The target is a DUF6285 domain-containing protein from Pseudomonadota: MKSEPSIEELLQAVIEFIENSVIPKLEGHDKFHAHVAKNTLGIVLREIMLLRDYDEKEVARLKNILSKDDNIKELNKLLSEKIRNGEININDDSLKDHLIRTTMAKLSIDQPHYSGYLKGKEDNYPNDSES

The starting design is an 86-residue minibinder: NDPFDFFLNLQGLYYPEDDNRIDILAFVIDDGDLDEEEVLREFLRVIRELLKSFGFDDNVEIDAKIHKLGKGFYLFLVTIEKIDDQ

The two are predicted to dock like this:
Amino acid sequence: MKSEPSIEELLQAVIEFIENSVIPKLEGHDKFHAHVAKNTLGIVLREIMLLRDYDEKEVARLKNILSKDDNIKELNKLLSEKIRNGEININDDSLKDHLIRTTMAKLSIDQPHYSGYLKGKEDNYPNDSES
Amino acid sequence: NDPFDFFLNLQGLYYPEDDNRIDILAFVIDDGDLDEEEVLREFLRVIRELLKSFGFDDNVEIDAKIHKLGKGFYLFLVTIEKIDDQ
Repeated sequence: MKSEPSIEELLQAVIEFIENSVIPKLEGHDKFHAHVAKNTLGIVLREIMLLRDYDEKEVARLKNILSKDDNIKELNKLLSEKIRNGEININDDSLKDHLIRTTMAKLSIDQPHYSGYLKGKEDNYPNDSES
Repeated sequence: NDPFDFFLNLQGLYYPEDDNRIDILAFVIDDGDLDEEEVLREFLRVIRELLKSFGFDDNVEIDAKIHKLGKGFYLFLVTIEKIDDQ
């Protein structure tokens, strides 16, 4: 059963249609809105491809740092509280690694072409997007 | 028109006993061209513009503490508090 295109393949096809066939034919506000639509679909596509793996890794690091098993929202709330009240040292290497990895992961979805993200990759900042 | 282009990753915290206060962890990546004071100044400008776009105006107080995590990587501990003037 070879089959139906995946959701990822369908989204990629729509993005390519907008980029290659729609945007070049538009002007003014319509062209701007078509770019916004394409960029939004790109974010959705990357979320579908990457977010589950990133969330699993983020939760695993948070559980280790906090010694607690909870959902990602509650773990991040607890992390923030402990940082603010001084229970976790901001200079701790495992915390720094976690914060950088989380930020690089979100950038890889939201703005993979952003110069700060690309420089972080060049400088070998911890990130979960490889391999 | 913003000549500084950097990414904000905001994690809003709800303070259940104080509906007038929001605590945020914000992560900022810039491309390394700004010094720490410039990053703080631009961060505060962006946060105030963001608040204005959501309908919050001059009746809030913003406190932000900056921590450098690496080259171009910053953590901000932000408190936004509604000012009750009587």

The site is mostly helical, and the binder meets it with four strands and nearby loops. At one end are the target's Asn76, Lys77, Ser80, Ile83 and Arg84. The middle is largely hydrophobic, built from its Ile90, Leu99, Ile100, Thr103, Met104 and Leu107, and its Tyr114 and Tyr125 lie in loops beyond.

All structures and binding effects here are computed, not measured, and may be mistaken. Each step edits the binder and is compared with the reference, the best design so far, which is initially the starting design.

## Step 1: Asp23Pro

The binder's Asp23, on strand 2, rests against the target's Arg84. With proline there, the design is predicted to bind about as well, and the reference stays. Pro23 still touches Arg84, although the binder's Gln11 leaves the target's Asn76. A negative charge here seems dispensable in the starting design.

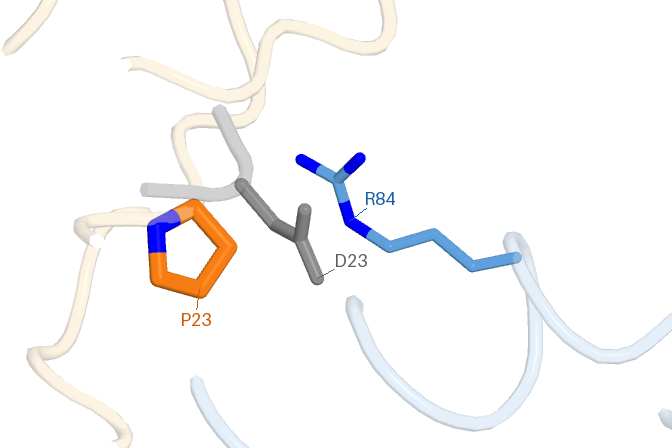
Asp23Pro beside the target's Arg84, with the old side chain gray, the new one orange and target residues blue. Dashes in these pictures mark polar contacts in a single prediction; the text counts only contacts that most of the models share.

## Step 2: Asp5Ile

Asp5, in a binder loop, lies against the target's Tyr114 and hydrogen-bonds to it through the backbone. Predicted binding hardly changes, so the edit is not kept. Ile5 retains the backbone bond but not the packing, and the binder's Ile29 loses its own backbone bond to Tyr114. A hydrophobic side chain apparently adds little here.

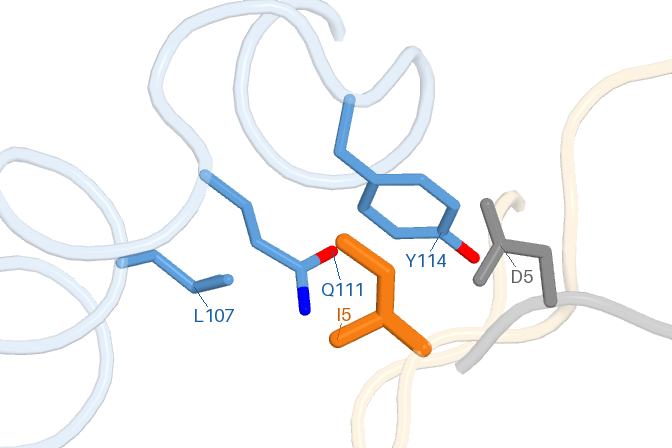
Asp5Ile near the target's Leu107, Gln111 and Tyr114, with the old binder laid onto the new pose.

## Step 3: Asp23Thr/Leu69Phe/Lys71Glu

The binder's Asp23 and Leu69 touch the target's Arg84 and Leu99, respectively, while Lys71 makes a backbone hydrogen bond with the target's Tyr125. This combination is predicted to bind worse and is dropped. The complex is too uncertain to read new contacts from. The bulkier ring at 69 or the charge reversal at 71 could be responsible, but the edits cannot be separated.

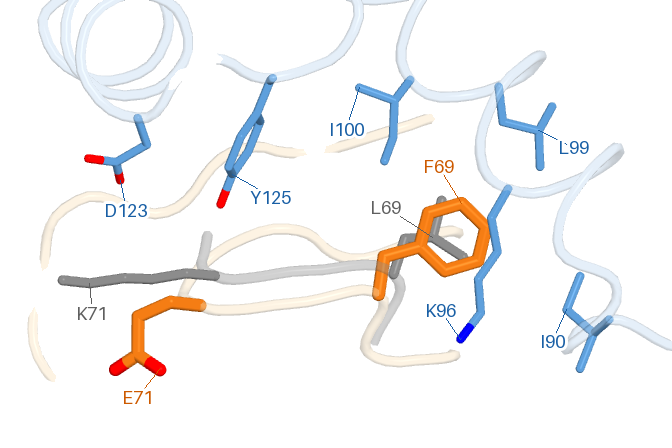
Leu69Phe and Lys71Glu with the target's Ile90, Lys96, Leu99, Ile100, Asp123 and Tyr125.

## Step 4: Phe73Ile

On binder strand 4, Phe73 sits against the target's Ile100, Met104 and Tyr125. The isoleucine variant is expected to bind much like the reference, which stands. Ile73 holds on to Ile100 and Tyr125 but no longer reaches Met104, suggesting that a smaller hydrophobic group can do most of the phenyl ring's work.

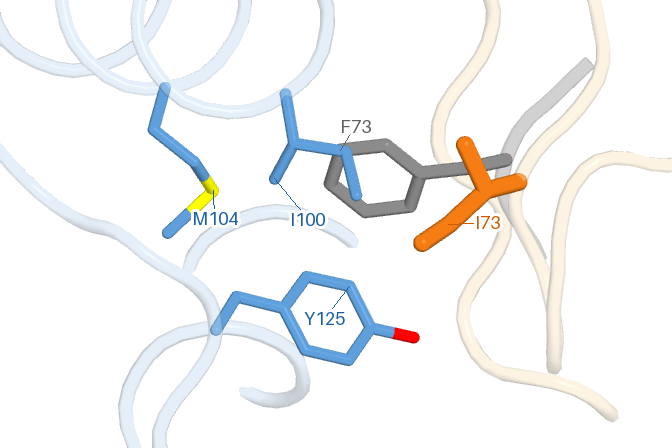
Phe73Ile among the target's Ile100, Met104 and Tyr125.

## Step 5: Leu69Arg

Leu69, on binder strand 3, contacts the target's Leu99. Arginine in its place is predicted to bind far worse and is discarded. No reliable pose emerges, so the reason is a guess: a long, charged side chain may be costly to shield from water beside Leu99, and the target's Lys96 is also close.

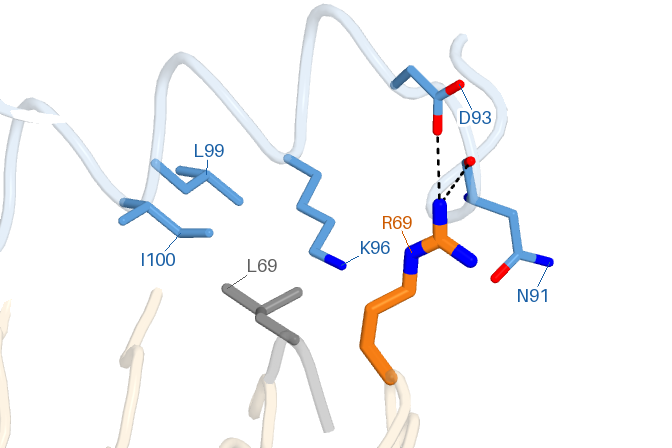
Leu69Arg with the target's Asn91, Asp93, Lys96, Leu99 and Ile100.

## Step 6: Phe73Tyr

This edit adds a hydroxyl to the binder ring that touches the target's Ile100, Met104 and Tyr125. The design is predicted to bind far better and becomes the reference.

Tyr73 keeps Ile100 and Tyr125, trades Met104 for Lys119, and hydrogen-bonds to the target's Asp123. The gain probably comes from a ring that covers hydrophobic surface while presenting its hydroxyl to a carboxylate, which neither phenylalanine nor isoleucine can do. Elsewhere, the binder's Asn9 gains a hydrogen bond to the target's Thr103 and Leu25 reaches the target's Ile83, while a few contacts lapse, including that of the binder's Leu69 with Leu99.

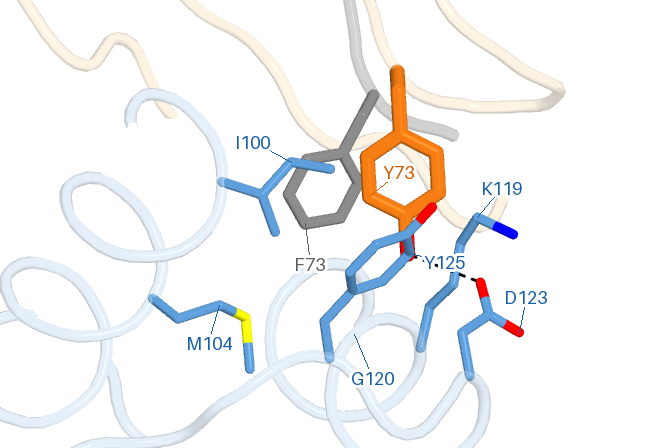
Phe73Tyr with the target's Ile100, Met104, Lys119, Gly120, Asp123 and Tyr125.

## Step 7: Leu77Val/Ile80Val/Asp84Gly

The binder's Leu77 leans on the target's Ile83 and Arg84, whereas its Ile80 and Asp84 have no consistent contact with the target. Together the edits are predicted to bind better, and all three join Tyr73 in the reference.

Val77 only grazes Ile83 and Arg84, and Val80 and Gly84 make no lasting contact. The gains are on binder strand 1: Gln11 touches the target's Leu99 and hydrogen-bonds to Thr103, and Tyr14 bonds to the backbone of the target's Asn76. Smaller side chains may let the sheet settle differently, but no single edit can take the credit.

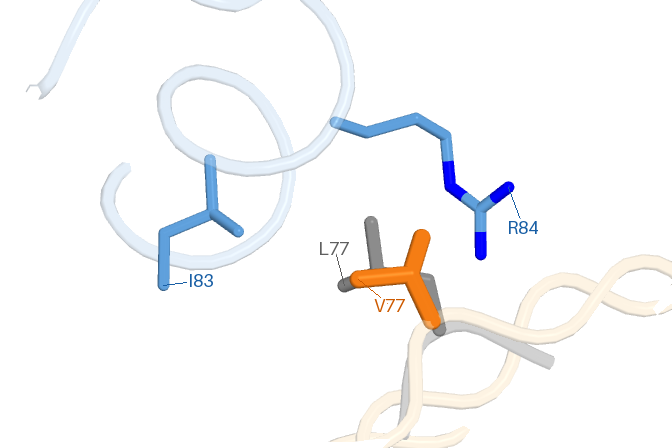
Leu77Val beside the target's Ile83 and Arg84.

## Step 8: Thr79Arg

In the reference, the binder's Thr79 hydrogen-bonds to the target's Arg84. The edit is predicted to bind worse and is rejected. Arg79 brings a positive charge close to Arg84, so repulsion probably replaces a favorable bond. The hydrogen bonds just gained by the binder's Gln11 and Tyr14 also disappear.

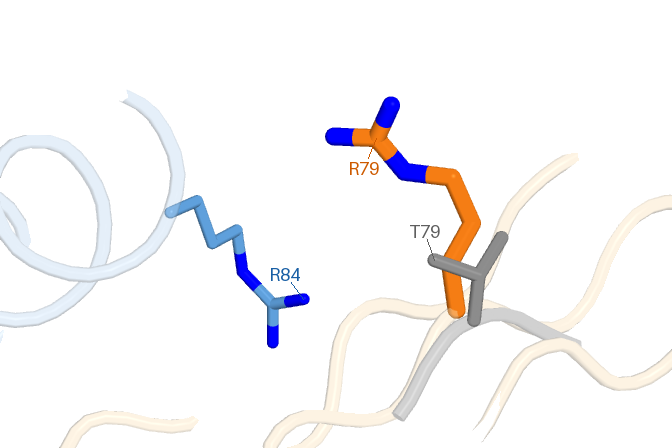
Thr79Arg beside the target's Arg84.

## Step 9: Gly12Val/His67Tyr/Thr79Arg

The binder's Gly12 has no regular partner on the target, His67 touches the target's Ile90, and Thr79 bonds to its Arg84. The set is predicted to bind worse, leaving the reference unchanged. Val12 finds no lasting contact, Tyr67 stays on Ile90, and Arg79 presses against the like-charged Arg84. The binder's Phe7 also loses packing with the target's Leu107, Gln111 and Tyr114. Given step 8, Arg79 is the likeliest cause.

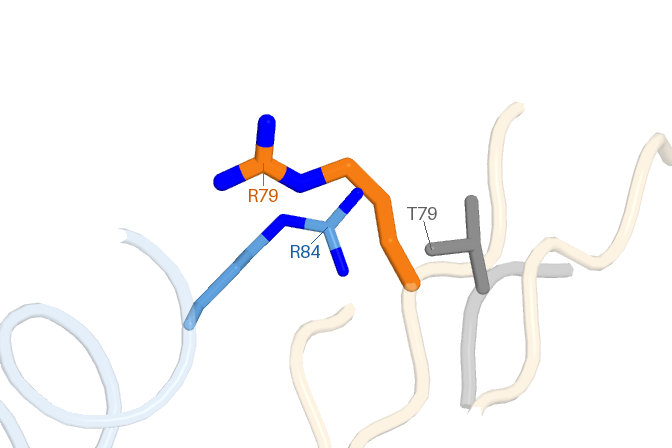
Thr79Arg, one of this step's edits, with the target's Arg84.

## Step 10: Phe6Asp/Phe27Lys/Tyr73Phe

The binder's Phe6 just brushes the target's Tyr114, and Phe27 covers the target's Leu99, Ile100 and Thr103. Tyr73 makes the contacts from step 6, including the bond to Asp123. This variant is predicted to bind far worse and is set aside.

The pose shifts. Asp6 makes a backbone hydrogen bond with Tyr114, Lys27 retains only Leu99, and Phe73 returns to the target's Met104 without the Asp123 bond. Removing the hydroxyl undoes step 6, and a charge on the hydrophobic middle may add to the cost.

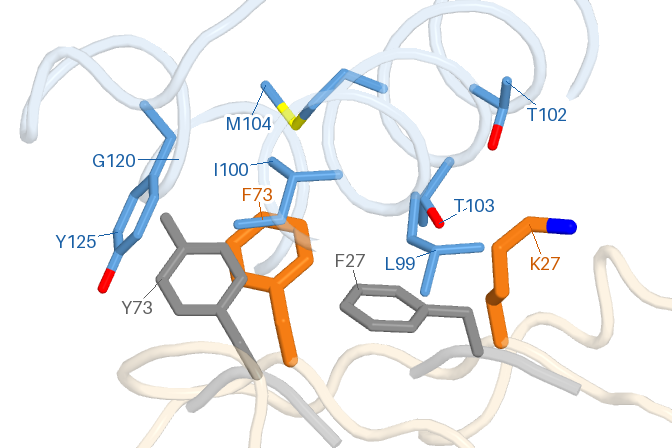
Tyr73Phe and Phe27Lys with the target's Leu99, Ile100, Thr102, Thr103, Met104, Gly120 and Tyr125.

## Step 11: Phe7Tyr/Phe27Ile/Asp31Thr

The binder's Phe7 nestles among the target's Lys106, Leu107, Gln111 and Tyr114, and Phe27 covers Leu99, Ile100 and Thr103. The binder's Asp31 hydrogen-bonds to the target's Ser115 and touches Lys119. Predicted binding comes out about level, and the reference stays.

Tyr7 gains a hydrogen bond to the target's Asp110, Ile27 keeps Leu99 and Thr103 but loses Ile100, and Thr31 preserves the aspartate's contacts. The binder's Gln11 loses its bond to Thr103. These edits may each be tolerated, or gains and losses may cancel.

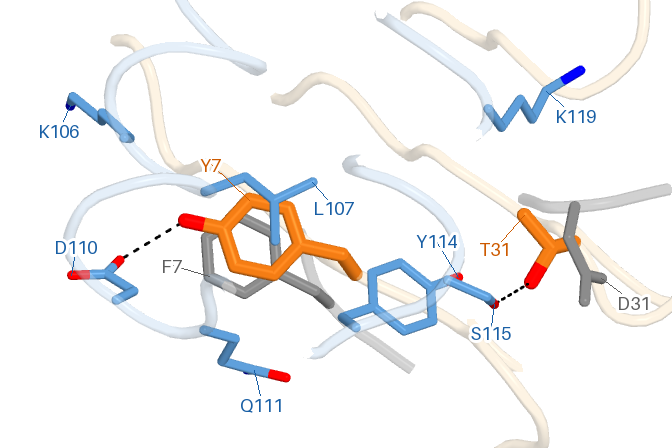
Phe7Tyr and Asp31Thr with the target's Lys106, Leu107, Asp110, Gln111, Tyr114, Ser115 and Lys119.

## Step 12: Phe7Ile/Gln11Arg/Phe27Trp

The binder's Phe7 lies in the patch around the target's Leu107 and Tyr114, while Gln11 and Phe27 both meet the target's Leu99 and Thr103. The result is predicted to bind far worse and is not kept. Its placement is too doubtful to assign contacts. Losing the ring at 7, or crowding the middle with arginine and tryptophan, are plausible but unseparated causes.

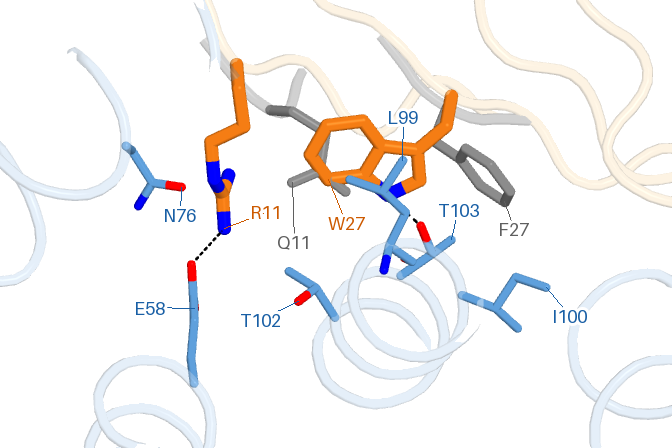
Phe27Trp and Gln11Arg with the target's Glu58, Asn76, Leu99, Ile100, Thr102 and Thr103.

## Step 13: Asn9Lys/Val28Leu/Thr79Arg

The binder's Asn9 bonds to the target's Thr103 and touches Lys106, Val28 has no stable target contact, and Thr79 bonds to the target's Arg84. The edited binder is predicted to bind worse, so the reference holds. Lys9 moves to the target's Tyr114, which Leu28 only skims, and the binder's Phe7 loses much of its packing. Arg79 again sits by Arg84 and could explain the loss without the other edits.

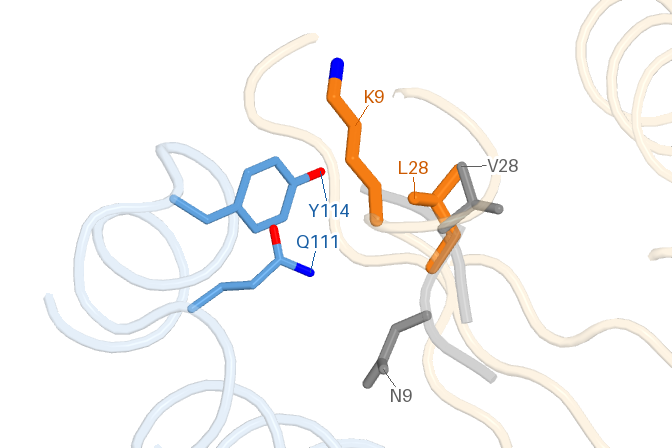
Asn9Lys and Val28Leu near the target's Gln111 and Tyr114, with the old binder laid onto the new pose.

## Step 14: His67Tyr

His67, on binder strand 3, touches the target's Ile90. On its own, this edit makes no clear difference to predicted binding and is not adopted. Tyr67 keeps the same contact, so either ring seems adequate, and this edit is unlikely to have driven the loss in step 9.

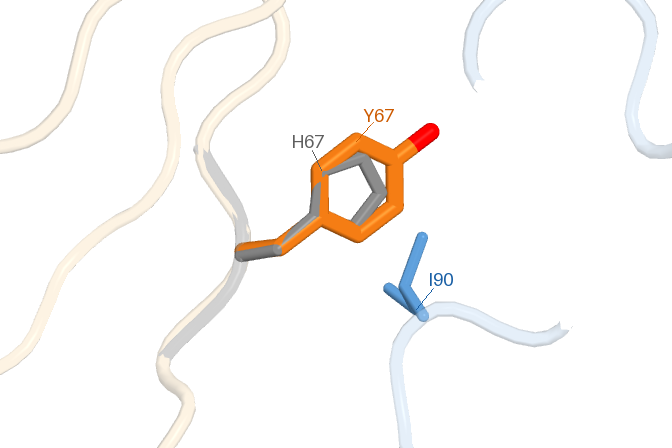
His67Tyr beside the target's Ile90.

## Step 15: Gly70Lys

The binder's Gly70, at the end of strand 3, makes no sustained contact with the target. With lysine there, the design is predicted to bind worse and is dropped. Lys70 scarcely reaches the target's Tyr125, and the binder's Lys71 loses its backbone hydrogen bond with the target's Lys119. Glycine may allow a turn geometry that positions that backbone.

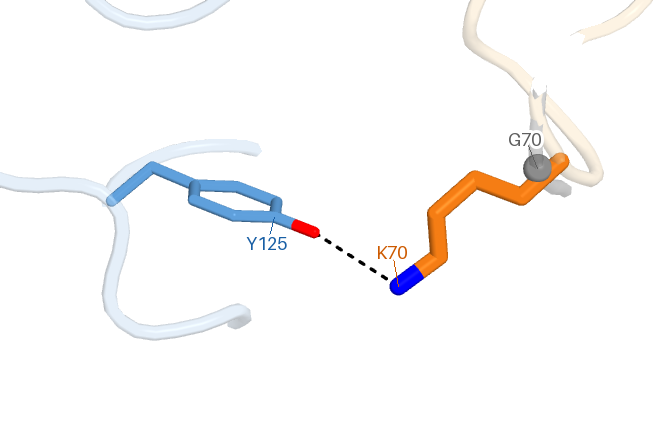
Gly70Lys near the target's Tyr125.

## Step 16: Leu69Asp

In the reference, the binder's Leu69 lies against the target's Lys96. Aspartate is predicted to bind far worse and is rejected. Although it could in principle pair with the lysine, no dependable pose is found. Since arginine also fared badly, the position probably needs nonpolar surface more than a charge of either sign.

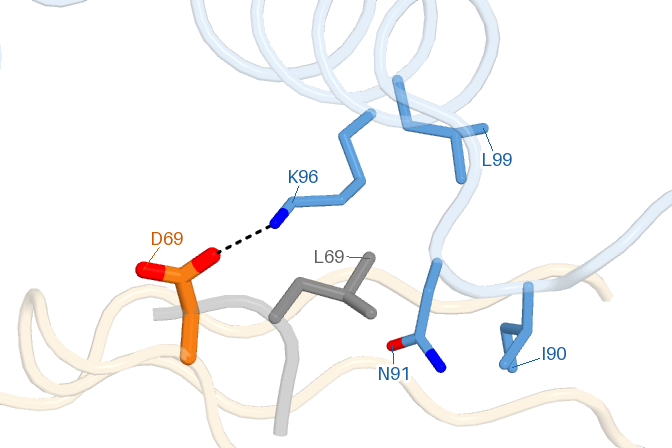
Leu69Asp with the target's Ile90, Asn91, Lys96 and Leu99.

## Step 17: Phe27Arg

Phe27, on binder strand 2, covers the target's Leu99, Ile100 and Thr103. The arginine variant is predicted to bind far worse, and the reference stands. Arg27 touches the target's Thr102 and Thr103 and hydrogen-bonds to the latter, but abandons Leu99 and Ile100. The binder's Asn9 also loses Thr103. A new polar bond apparently cannot repay the lost hydrophobic cover, consistent with the lysine in step 10.

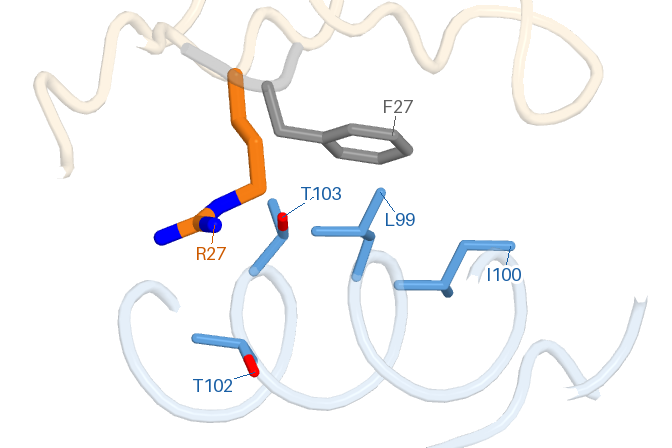
Phe27Arg with the target's Leu99, Ile100, Thr102 and Thr103.

## Step 18: Asp5Pro/Asp23Arg/Val78Asp

The binder's Asp5 touches the target's Tyr114. Asp23 now forms a salt bridge with the target's Arg84, and Val78 bonds to that arginine through its backbone. These edits are predicted to bind far worse and are discarded. There is no trustworthy pose to inspect. Arg23 might repel Arg84, and aspartate is a poor strand former, but neither explanation is tested alone.

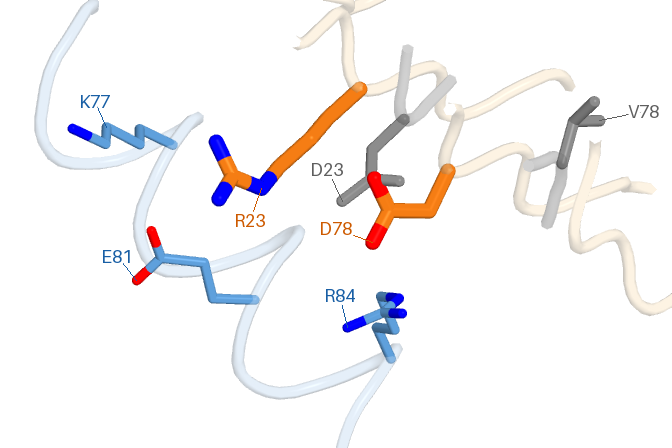
Asp23Arg and Val78Asp with the target's Lys77, Glu81 and Arg84.

## The resulting design

The best design is the reference from step 7, carrying Phe73Tyr/Leu77Val/Ile80Val/Asp84Gly. It has a confidently modelled interface and is predicted to bind far better than the start.

Its sequence is: NDPFDFFLNLQGLYYPEDDNRIDILAFVIDDGDLDEEEVLREFLRVIRELLKSFGFDDNVEIDAKIHKLGKGYYLFVVTVEKIGDQ

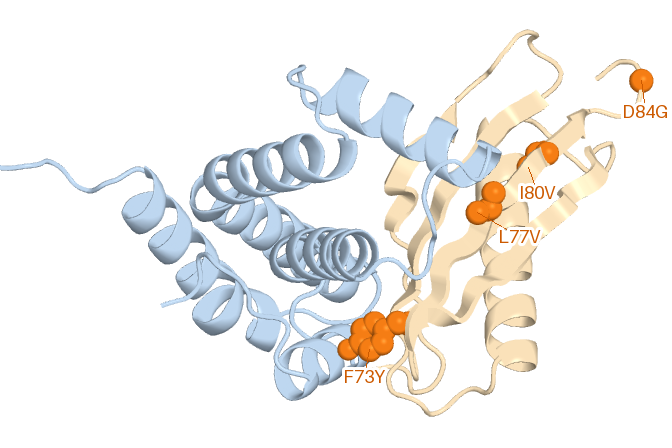
The whole final complex, with the target pale blue, the binder pale orange and side chains that differ from the start as orange spheres.

## What this target wants

The predictions most clearly favor tyrosine at binder position 73, with its ring against the target's Ile100 and Tyr125 and its hydroxyl within reach of Asp123. They also favor nonpolar side chains at 27, over the target's Leu99 and Ile100, and at 69, near its Lys96. Phenylalanine and leucine serve there, and every charged replacement tried was part of a design predicted to bind worse.

Around the target's Arg84, the modelled interface uses the binder's Thr79, Asp23 and the backbones of Ile24 and Val78. The predictions argue against added positive charge there, especially at 79. They favor keeping glycine at 70, and support Val77, Val80 and Gly84 only as a group.

The binder's aromatic ring at 7 and its Asn9 and Gln11, both bonded to the target's Thr103, help complete the modelled interface, though none was tested alone. Positions 5 and 67 look more forgiving. Overall, the predictions favor keeping the target's hydrophobic middle covered and adding polar groups only where they find a partner without sacrificing that cover.